Engineer: The target is an AbrB/MazE/SpoVT family DNA-binding domain-containing protein from Alkalihalobacterium.

Target sequence: MNVCKISNRGLITFSKKVREQLNLANGKLYSVYVYHKDKTIIIEPLLEESTHNQCVFHQGRITIPKEIRNLLNIGPNDHFIVEGIGERIFLKKEY

Starting nanobody sequence: EVQLVESGGGVVQPGGSLRLSCVASRIDYDLDRVAWYRQTPGNQRDWLATISYLGSTNYADSVKGRFTVSRDNAKNTVYLQMNSLRPEDTALYYCRDRLFDYWGQGTLVTVSS

Structure prediction before any mutation:
């Protein structure tokens, strides 16, 4: 089980293990959105089909968009369980 | 097991309009982000439009201005309004829930004079 923490600027830093498992690429754009039913944050490669907020993966980190942080009442020191399935990253807030 | 069900397809003259509907086969599954695709024989499915749970949309250039995707979350239904239809819009139209990759079996639209 991989866990990561969010900073006061909304940055999530992925561990080396998570980065290697998920094959994240520097400079690549990702779509970020929230599943309405369980509030899981989903990060996936940006596709022409995408309608959601986006972020850039850079130096092991992504920024969770402010809109999503406000929607989910996410603050600094919140922790997330990280899971990769296919090309998607799932972030579930740990309470 | 969840399947999506499209309806509203049919035969229409060029310049006409149709509205397609997309529902889930189970009442306990709320549609999340839904995308519409179409397919002609021997070709890949072409993406047309996507709508998020909260109503944000995106469209392929080929249908922008003619097609409108919408939803009524109280009815758990997603719609595709197709206006100014052309013969090249003739295809089997599918909806897909992109969260869990549920598909429908498609509804046929034929645009013919």
């Amino acid at each position: 089980m991989n866990v990561c923490k969010i900073s006061n600027r909304g940055l999530i830093t992925f561990s080396k293990k998570v980065r290697e498992q998920l094959n994240l690429a520097n400079g690549k754009l990702y779509s970020v959105y929230v599943y309405h039913k369980d509030k899981t944050i989903i990060i996936e490669p940006l596709l022409e089909e995408s309608t959601h907020n986006q972020c850039v993966f850079h130096q092991g980190r992504i920024t969770i968009p402010k809109e999503i942080r406000n929607l989910l009442n996410i603050g600094p020191n919140d922790h997330f369980i990280v899971e990769g399935i296919g090309e998607r990253i799932f972030l579930k807030k740990e309470y | 097991e969840v399947q999506l069900v499209e309806s509203g397809g049919g035969v229409v003259q060029p310049g006409g309009s149709l509205r397609l509907s997309c529902v889930a086969s189970r009442i306990d599954y709320d549609l999340d982000r839904v995308a519409w695709y179409r397919q002609t024989p021997g070709n890949q499915r072409d993406w047309l439009a996507t709508i998020s749970y909260l109503g944000s949309t995106n469209y392929a250039d080929s249908v922008k201005g003619r097609f409108t995707v919408s939803r009524d979350n109280a009815k758990n239904t997603v719609y595709l309004q197709m206006n100014s239809l052309r013969p090249e819009d003739t295809a089997l139209y599918y909806c897909r829930d992109r969260l869990f990759d549920y598909w429908g079996q498609g509804t046929l639209v034929t645009v013919s004079s």

Analyst: Every structure and every effect on binding here is predicted, not measured.

Engineer: Numbering sequentially along each chain, does the binder mutation D30E leave predicted affinity intact?

Analyst: Yes, predicted affinity is intact. In CDR1, the aspartate only grazes target H36 and K37, and the longer glutamate grazes H36. Binder R98 also settles against target E49, to no clear benefit. The starting design remains our reference, the best so far.

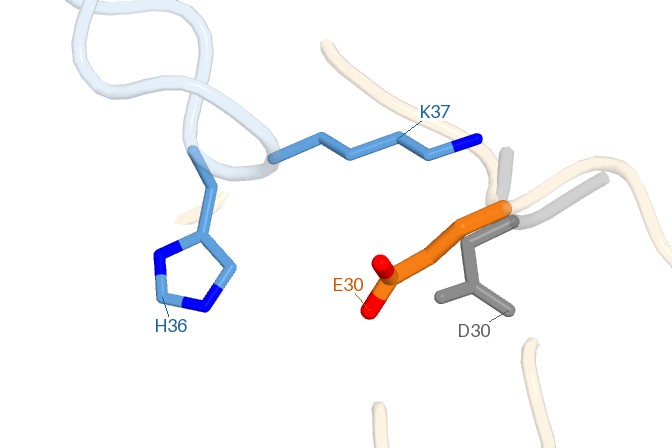
D30E near target H36 and K37, with the old side chain gray, the new one orange and target residues blue. These views use one predicted model apiece and draw its polar contacts as dashes; a bond that most other predictions lack is treated as absent in the text.

Engineer: Does D32E reduce the binder's modelled hold on the target?

Analyst: No, the modelled hold is unaffected. Either acid at this CDR1 position hydrogen-bonds to target H36 and rests against it. Glutamate also reaches target Y35, but the reference stays.

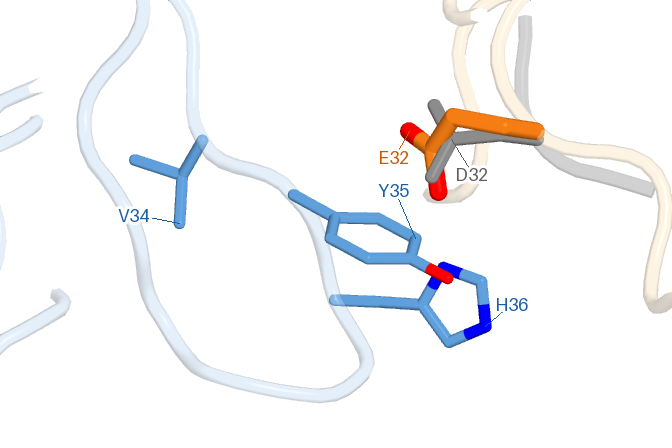
D32E beside target V34, Y35 and H36.

Engineer: Any predicted binding penalty from S52R?

Analyst: Yes, a large predicted penalty. This CDR2 serine just brushes target T51, and the mutant has no reliable pose. A bulky arginine may not fit, though there are no new contacts to confirm that.

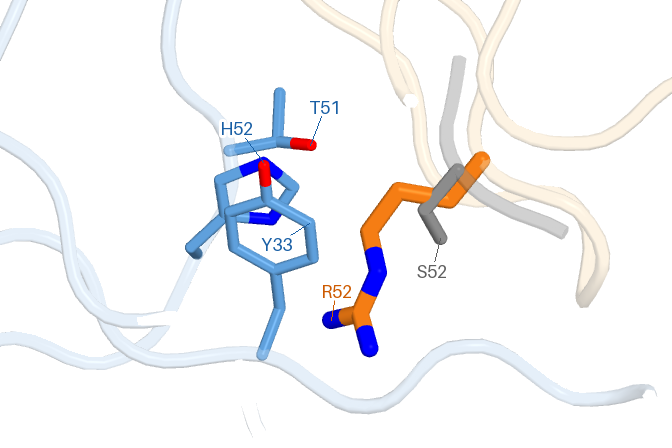
S52R with target Y33, T51 and H52.

Engineer: Is T57Q expected to enhance or reduce affinity?

Analyst: It is expected to do neither. Neither threonine nor glutamine keeps a steady contact with the target from this CDR2 position, which probably explains the tolerance.

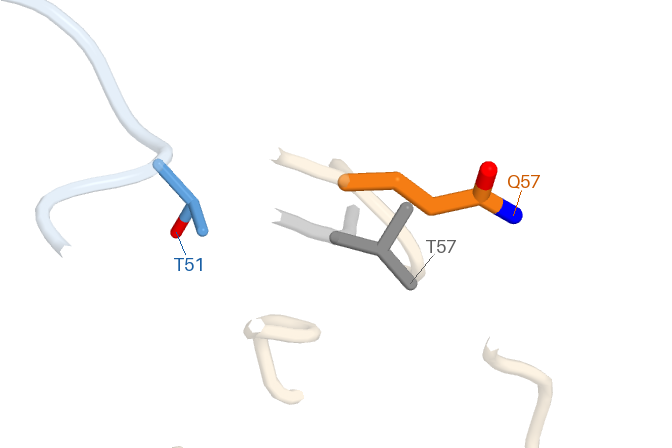
T57Q shown with target T51.

Engineer: Does L99F preserve the computed affinity?

Analyst: Yes, computed affinity is about the same. The CDR3 leucine lies against target Y35, and its backbone hydrogen-bonds to target R88. Phenylalanine keeps both and extends to target I42 and F90, but the wider hydrophobic contact brings no clear gain.

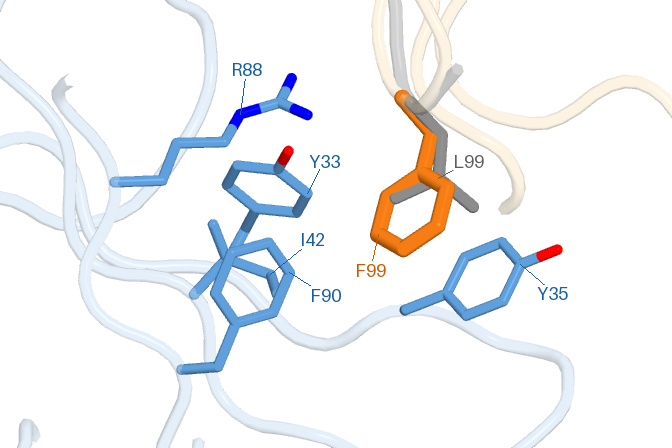
L99F among target Y33, Y35, I42, R88 and F90.

Engineer: Does L99P loosen the predicted hold?

Analyst: No, the predicted hold is unaffected. Proline sits against target Y35 and I42 but loses the backbone bond to R88. Elsewhere, binder D101 gains a salt bridge to target R88, while binder R33 loses its bridge to target E44. These shifts may offset each other, and the reference keeps leucine.

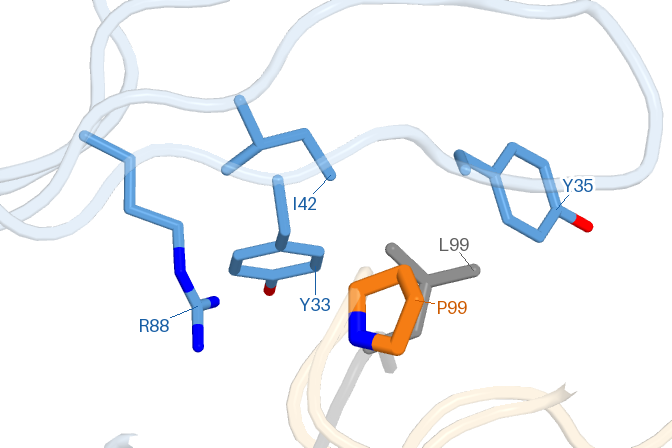
L99P among target Y33, Y35, I42 and R88.

Engineer: Any modelled binding penalty from Y53K?

Analyst: Yes, the modelled penalty is large. The CDR2 tyrosine rests against target H36, and with lysine the binder cannot be placed with confidence. A flexible, positive side chain is plausibly a poor substitute for an aromatic ring beside histidine.

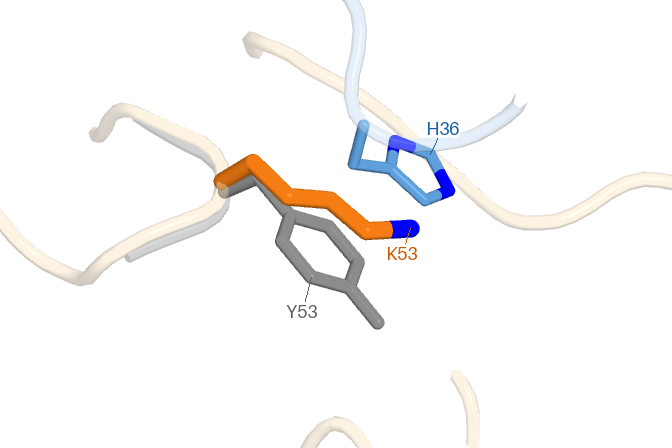
Y53K laid onto the earlier design's pose, beside target H36.

Engineer: Is D32E/S56D expected to enhance or reduce affinity?

Analyst: It is expected to enhance it, and this mutant becomes the reference. Binder E32 keeps the hydrogen bond to target H36 and leans on Y35. In CDR2, S56 only skims target T51, whereas D56 lies against T51 and H52 and hydrogen-bonds to H52, despite the like charge of target E67 nearby. Binder R33 trades its salt bridge with target E44 for a hydrogen bond to T51. Since D32E alone is neutral, S56D probably matters, either by itself or together with E32.

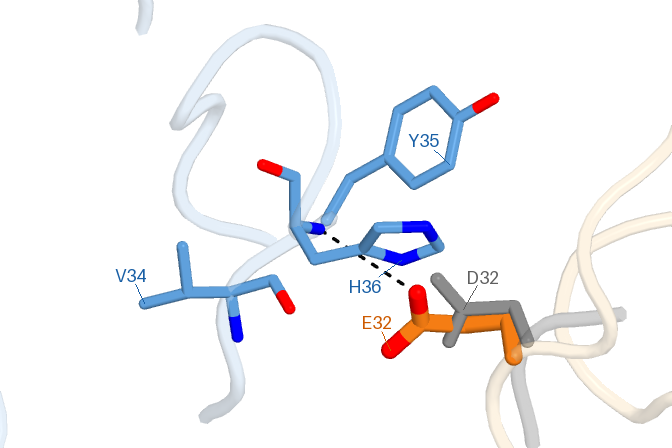
The D32E mutation of the pair, with target V34, Y35 and H36.

Engineer: Does adding L54Y leave predicted affinity unchanged?

Analyst: No, predicted affinity actually increases, and the reference takes on Y54. The CDR2 leucine contacts only target L71, while tyrosine spans V34, H36 and L71. Binder E32 also comes to rest on target H36, although binder D56 loses its hydrogen bond to H52. The larger ring seems to cover this partly hydrophobic patch better.

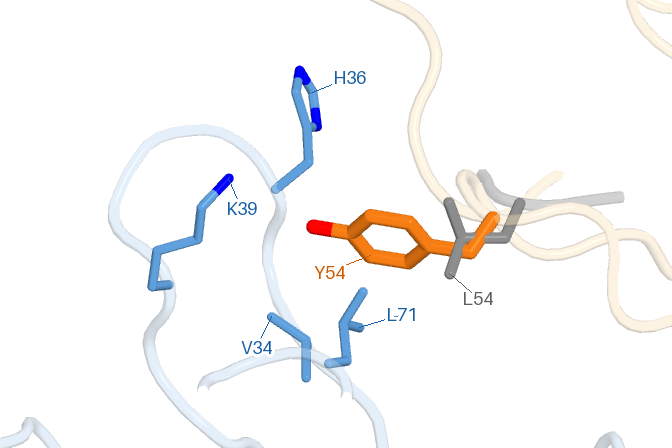
L54Y with target V34, H36, K39 and L71.

Engineer: On this reference, does D30E weaken the computed hold?

Analyst: No, the computed hold is unaffected. Binder D30 now forms a salt bridge with target K37, which glutamate exchanges for a hydrogen bond to target H36. It looks like an even trade, and D30 stays.

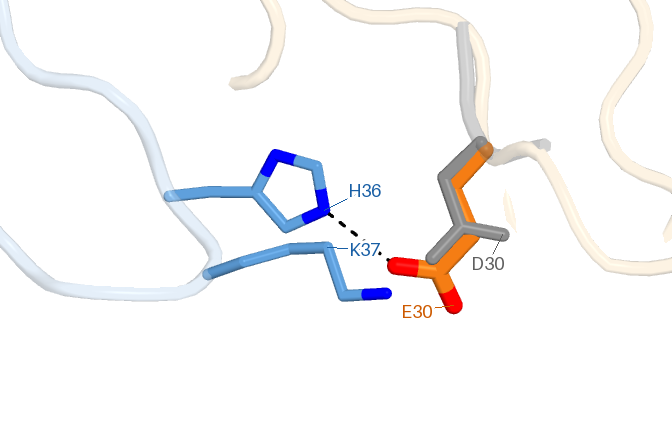
D30E on the updated reference, near target H36 and K37.

Engineer: Any predicted binding penalty from E32Q?

Analyst: Yes, a severe predicted penalty. Binder E32 lies against target Y35 and H36 and hydrogen-bonds to both the backbone and side chain of H36. Glutamine is nearly the same shape, yet gives no dependable pose. It removes the charge and replaces an accepting oxygen with a donor group, which suggests that the carboxylate matters.

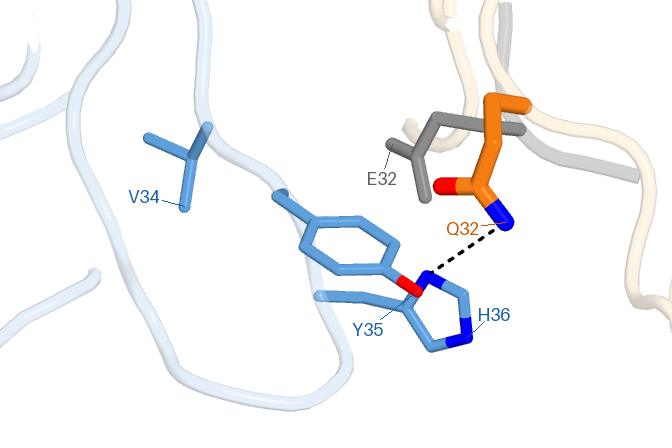
E32Q beside target V34, Y35 and H36.

Engineer: Is Y54E expected to raise or lower affinity?

Analyst: It is expected to lower it. Glutamate gives up the tyrosine's contacts with target V34 and H36 and scarcely reaches L71. Binder D56 regains its hydrogen bond to target H52, apparently without making up the loss. A charged group likely suits the valine and leucine surface poorly.

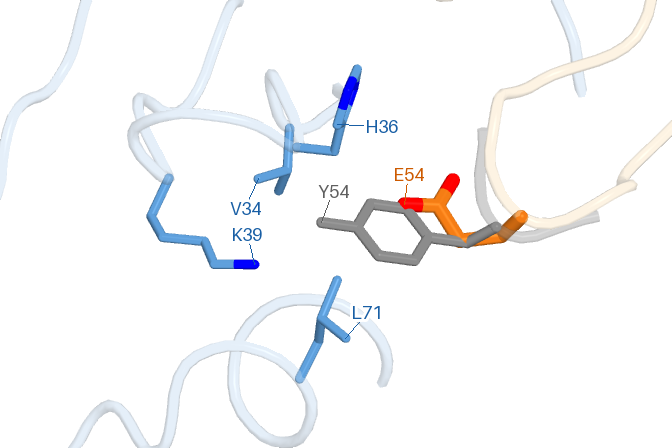
Y54E with target V34, H36, K39 and L71.

Engineer: Does T50S leave modelled affinity intact?

Analyst: Yes, modelled affinity is intact. Both CDR2 residues hydrogen-bond to the backbone of target E49. Serine loses the packing against target T51, and binder R33 switches from T51 back to target E44. Threonine's methyl group appears dispensable, but the reference keeps it.

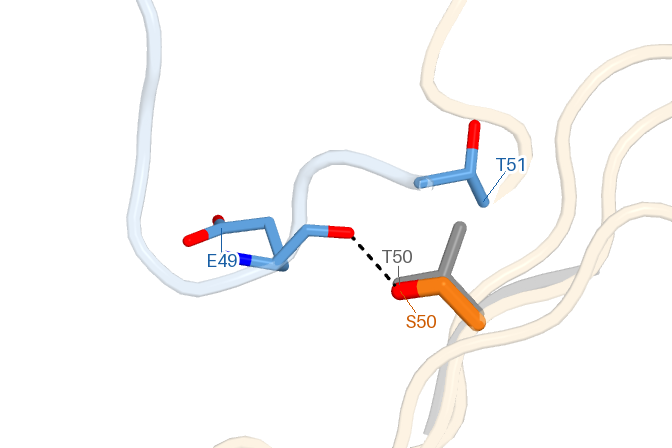
T50S next to target E49 and T51.

Engineer: Does E32R reduce the predicted hold?

Analyst: Yes, the predicted hold is greatly reduced. Where glutamate fits against target Y35 and H36, arginine yields no trustworthy pose. It is longer and oppositely charged, so the result again points to a need for an acidic hydrogen-bond acceptor here.

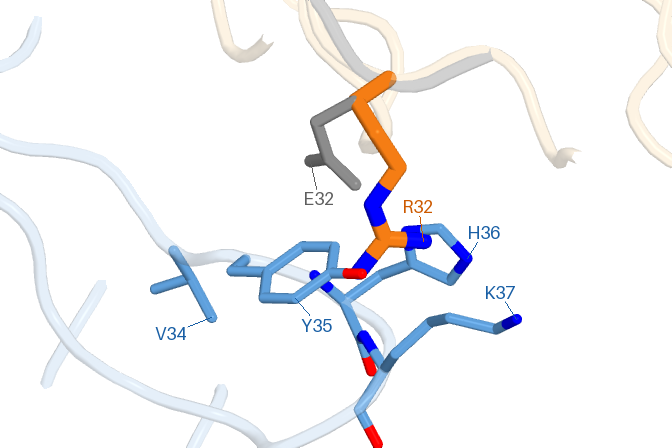
E32R laid onto the earlier design's pose, with target V34, Y35, H36 and K37.

Engineer: Any computed binding penalty from R33M?

Analyst: None; it's a computed bonus, and this mutant becomes the reference. The CDR1 arginine rests on target Y33 and hydrogen-bonds to target T51, while methionine packs against both. Binder D30 also gains a hydrogen bond and packing with target H36, and binder D56 bonds to the backbone of target N53. An uncharged, flexible side chain may fit this spot better, though those neighboring adjustments could contribute.

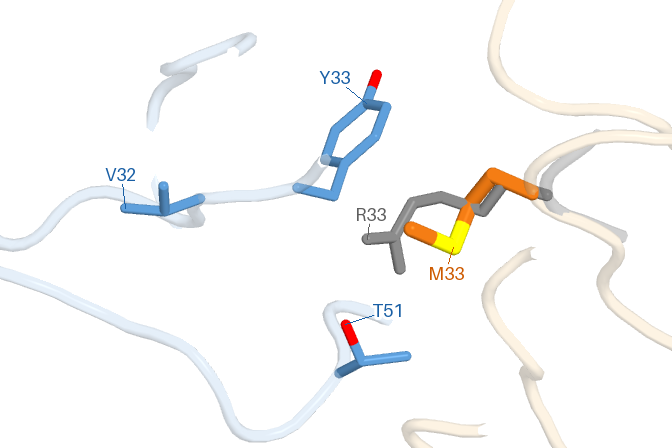
Binder R33M with target V32, Y33 and T51.

Engineer: Is Y54G expected to enhance or reduce affinity?

Analyst: It is expected to reduce it sharply. Without a side chain, the packing across target V34, H36 and L71 disappears, leaving faint contact with E67 and L71. Binder E32 also stops packing against H36. Glycine probably leaves the patch uncovered and may loosen the loop.

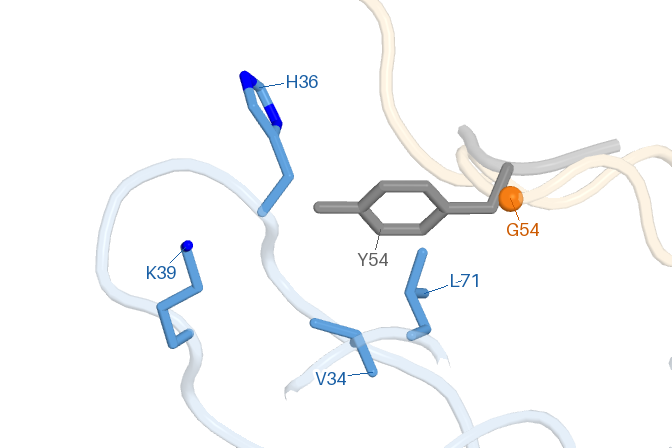
Y54G with target V34, H36, K39 and L71.

Engineer: Which design comes out best overall?

Analyst: The one carrying D32E/R33M/L54Y/S56D. It is predicted to bind far better than the starting nanobody, and its interface is modelled with confidence.

Final sequence: EVQLVESGGGVVQPGGSLRLSCVASRIDYDLEMVAWYRQTPGNQRDWLATISYYGDTNYADSVKGRFTVSRDNAKNTVYLQMNSLRPEDTALYYCRDRLFDYWGQGTLVTVSS

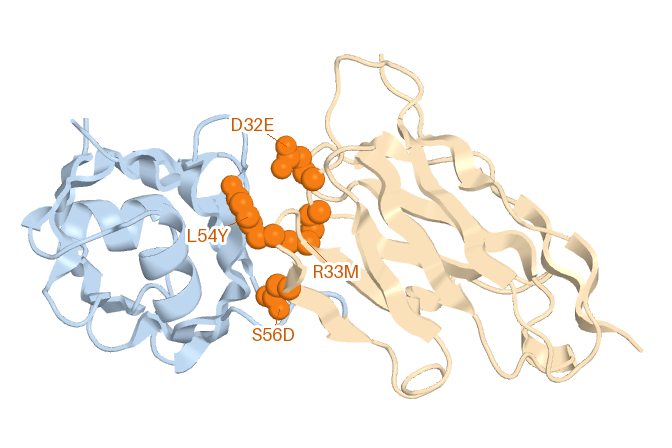
The final complex, with the target pale blue, the binder pale orange and side chains that differ from the start as orange spheres.

Engineer: What does this target want from a binder?

Analyst: The predictions favor surrounding target H36 with an acid and aromatic rings: glutamate or aspartate at binder position 32, and tyrosines at 53 and 54, the latter also covering target V34 and L71. They favor methionine over arginine at binder position 33, against target Y33 and T51. Alongside E32, they favor aspartate at binder position 56, which in the final model hydrogen-bonds along target T51, H52 and N53.

The target's acidic residues carry another part of the modelled interface. Binder R96 and R98 form salt bridges with target E49, and R98 also with E44. The framework's Y37 and W47 lie against target E49, while binder T50 and N58 bond to that loop's backbone. Nearby, binder L99 and F100 cover target Y35. Of these binder positions, only 50 and 99 are probed by mutation, so the case for the others rests on contacts alone.

The predictions tolerate glutamate at binder position 30, serine at 50, glutamine at 57, and phenylalanine or proline at 99, without rewarding them. They favor avoiding glutamine or arginine at 32, arginine at 52, lysine at 53, and glutamate or glycine at 54.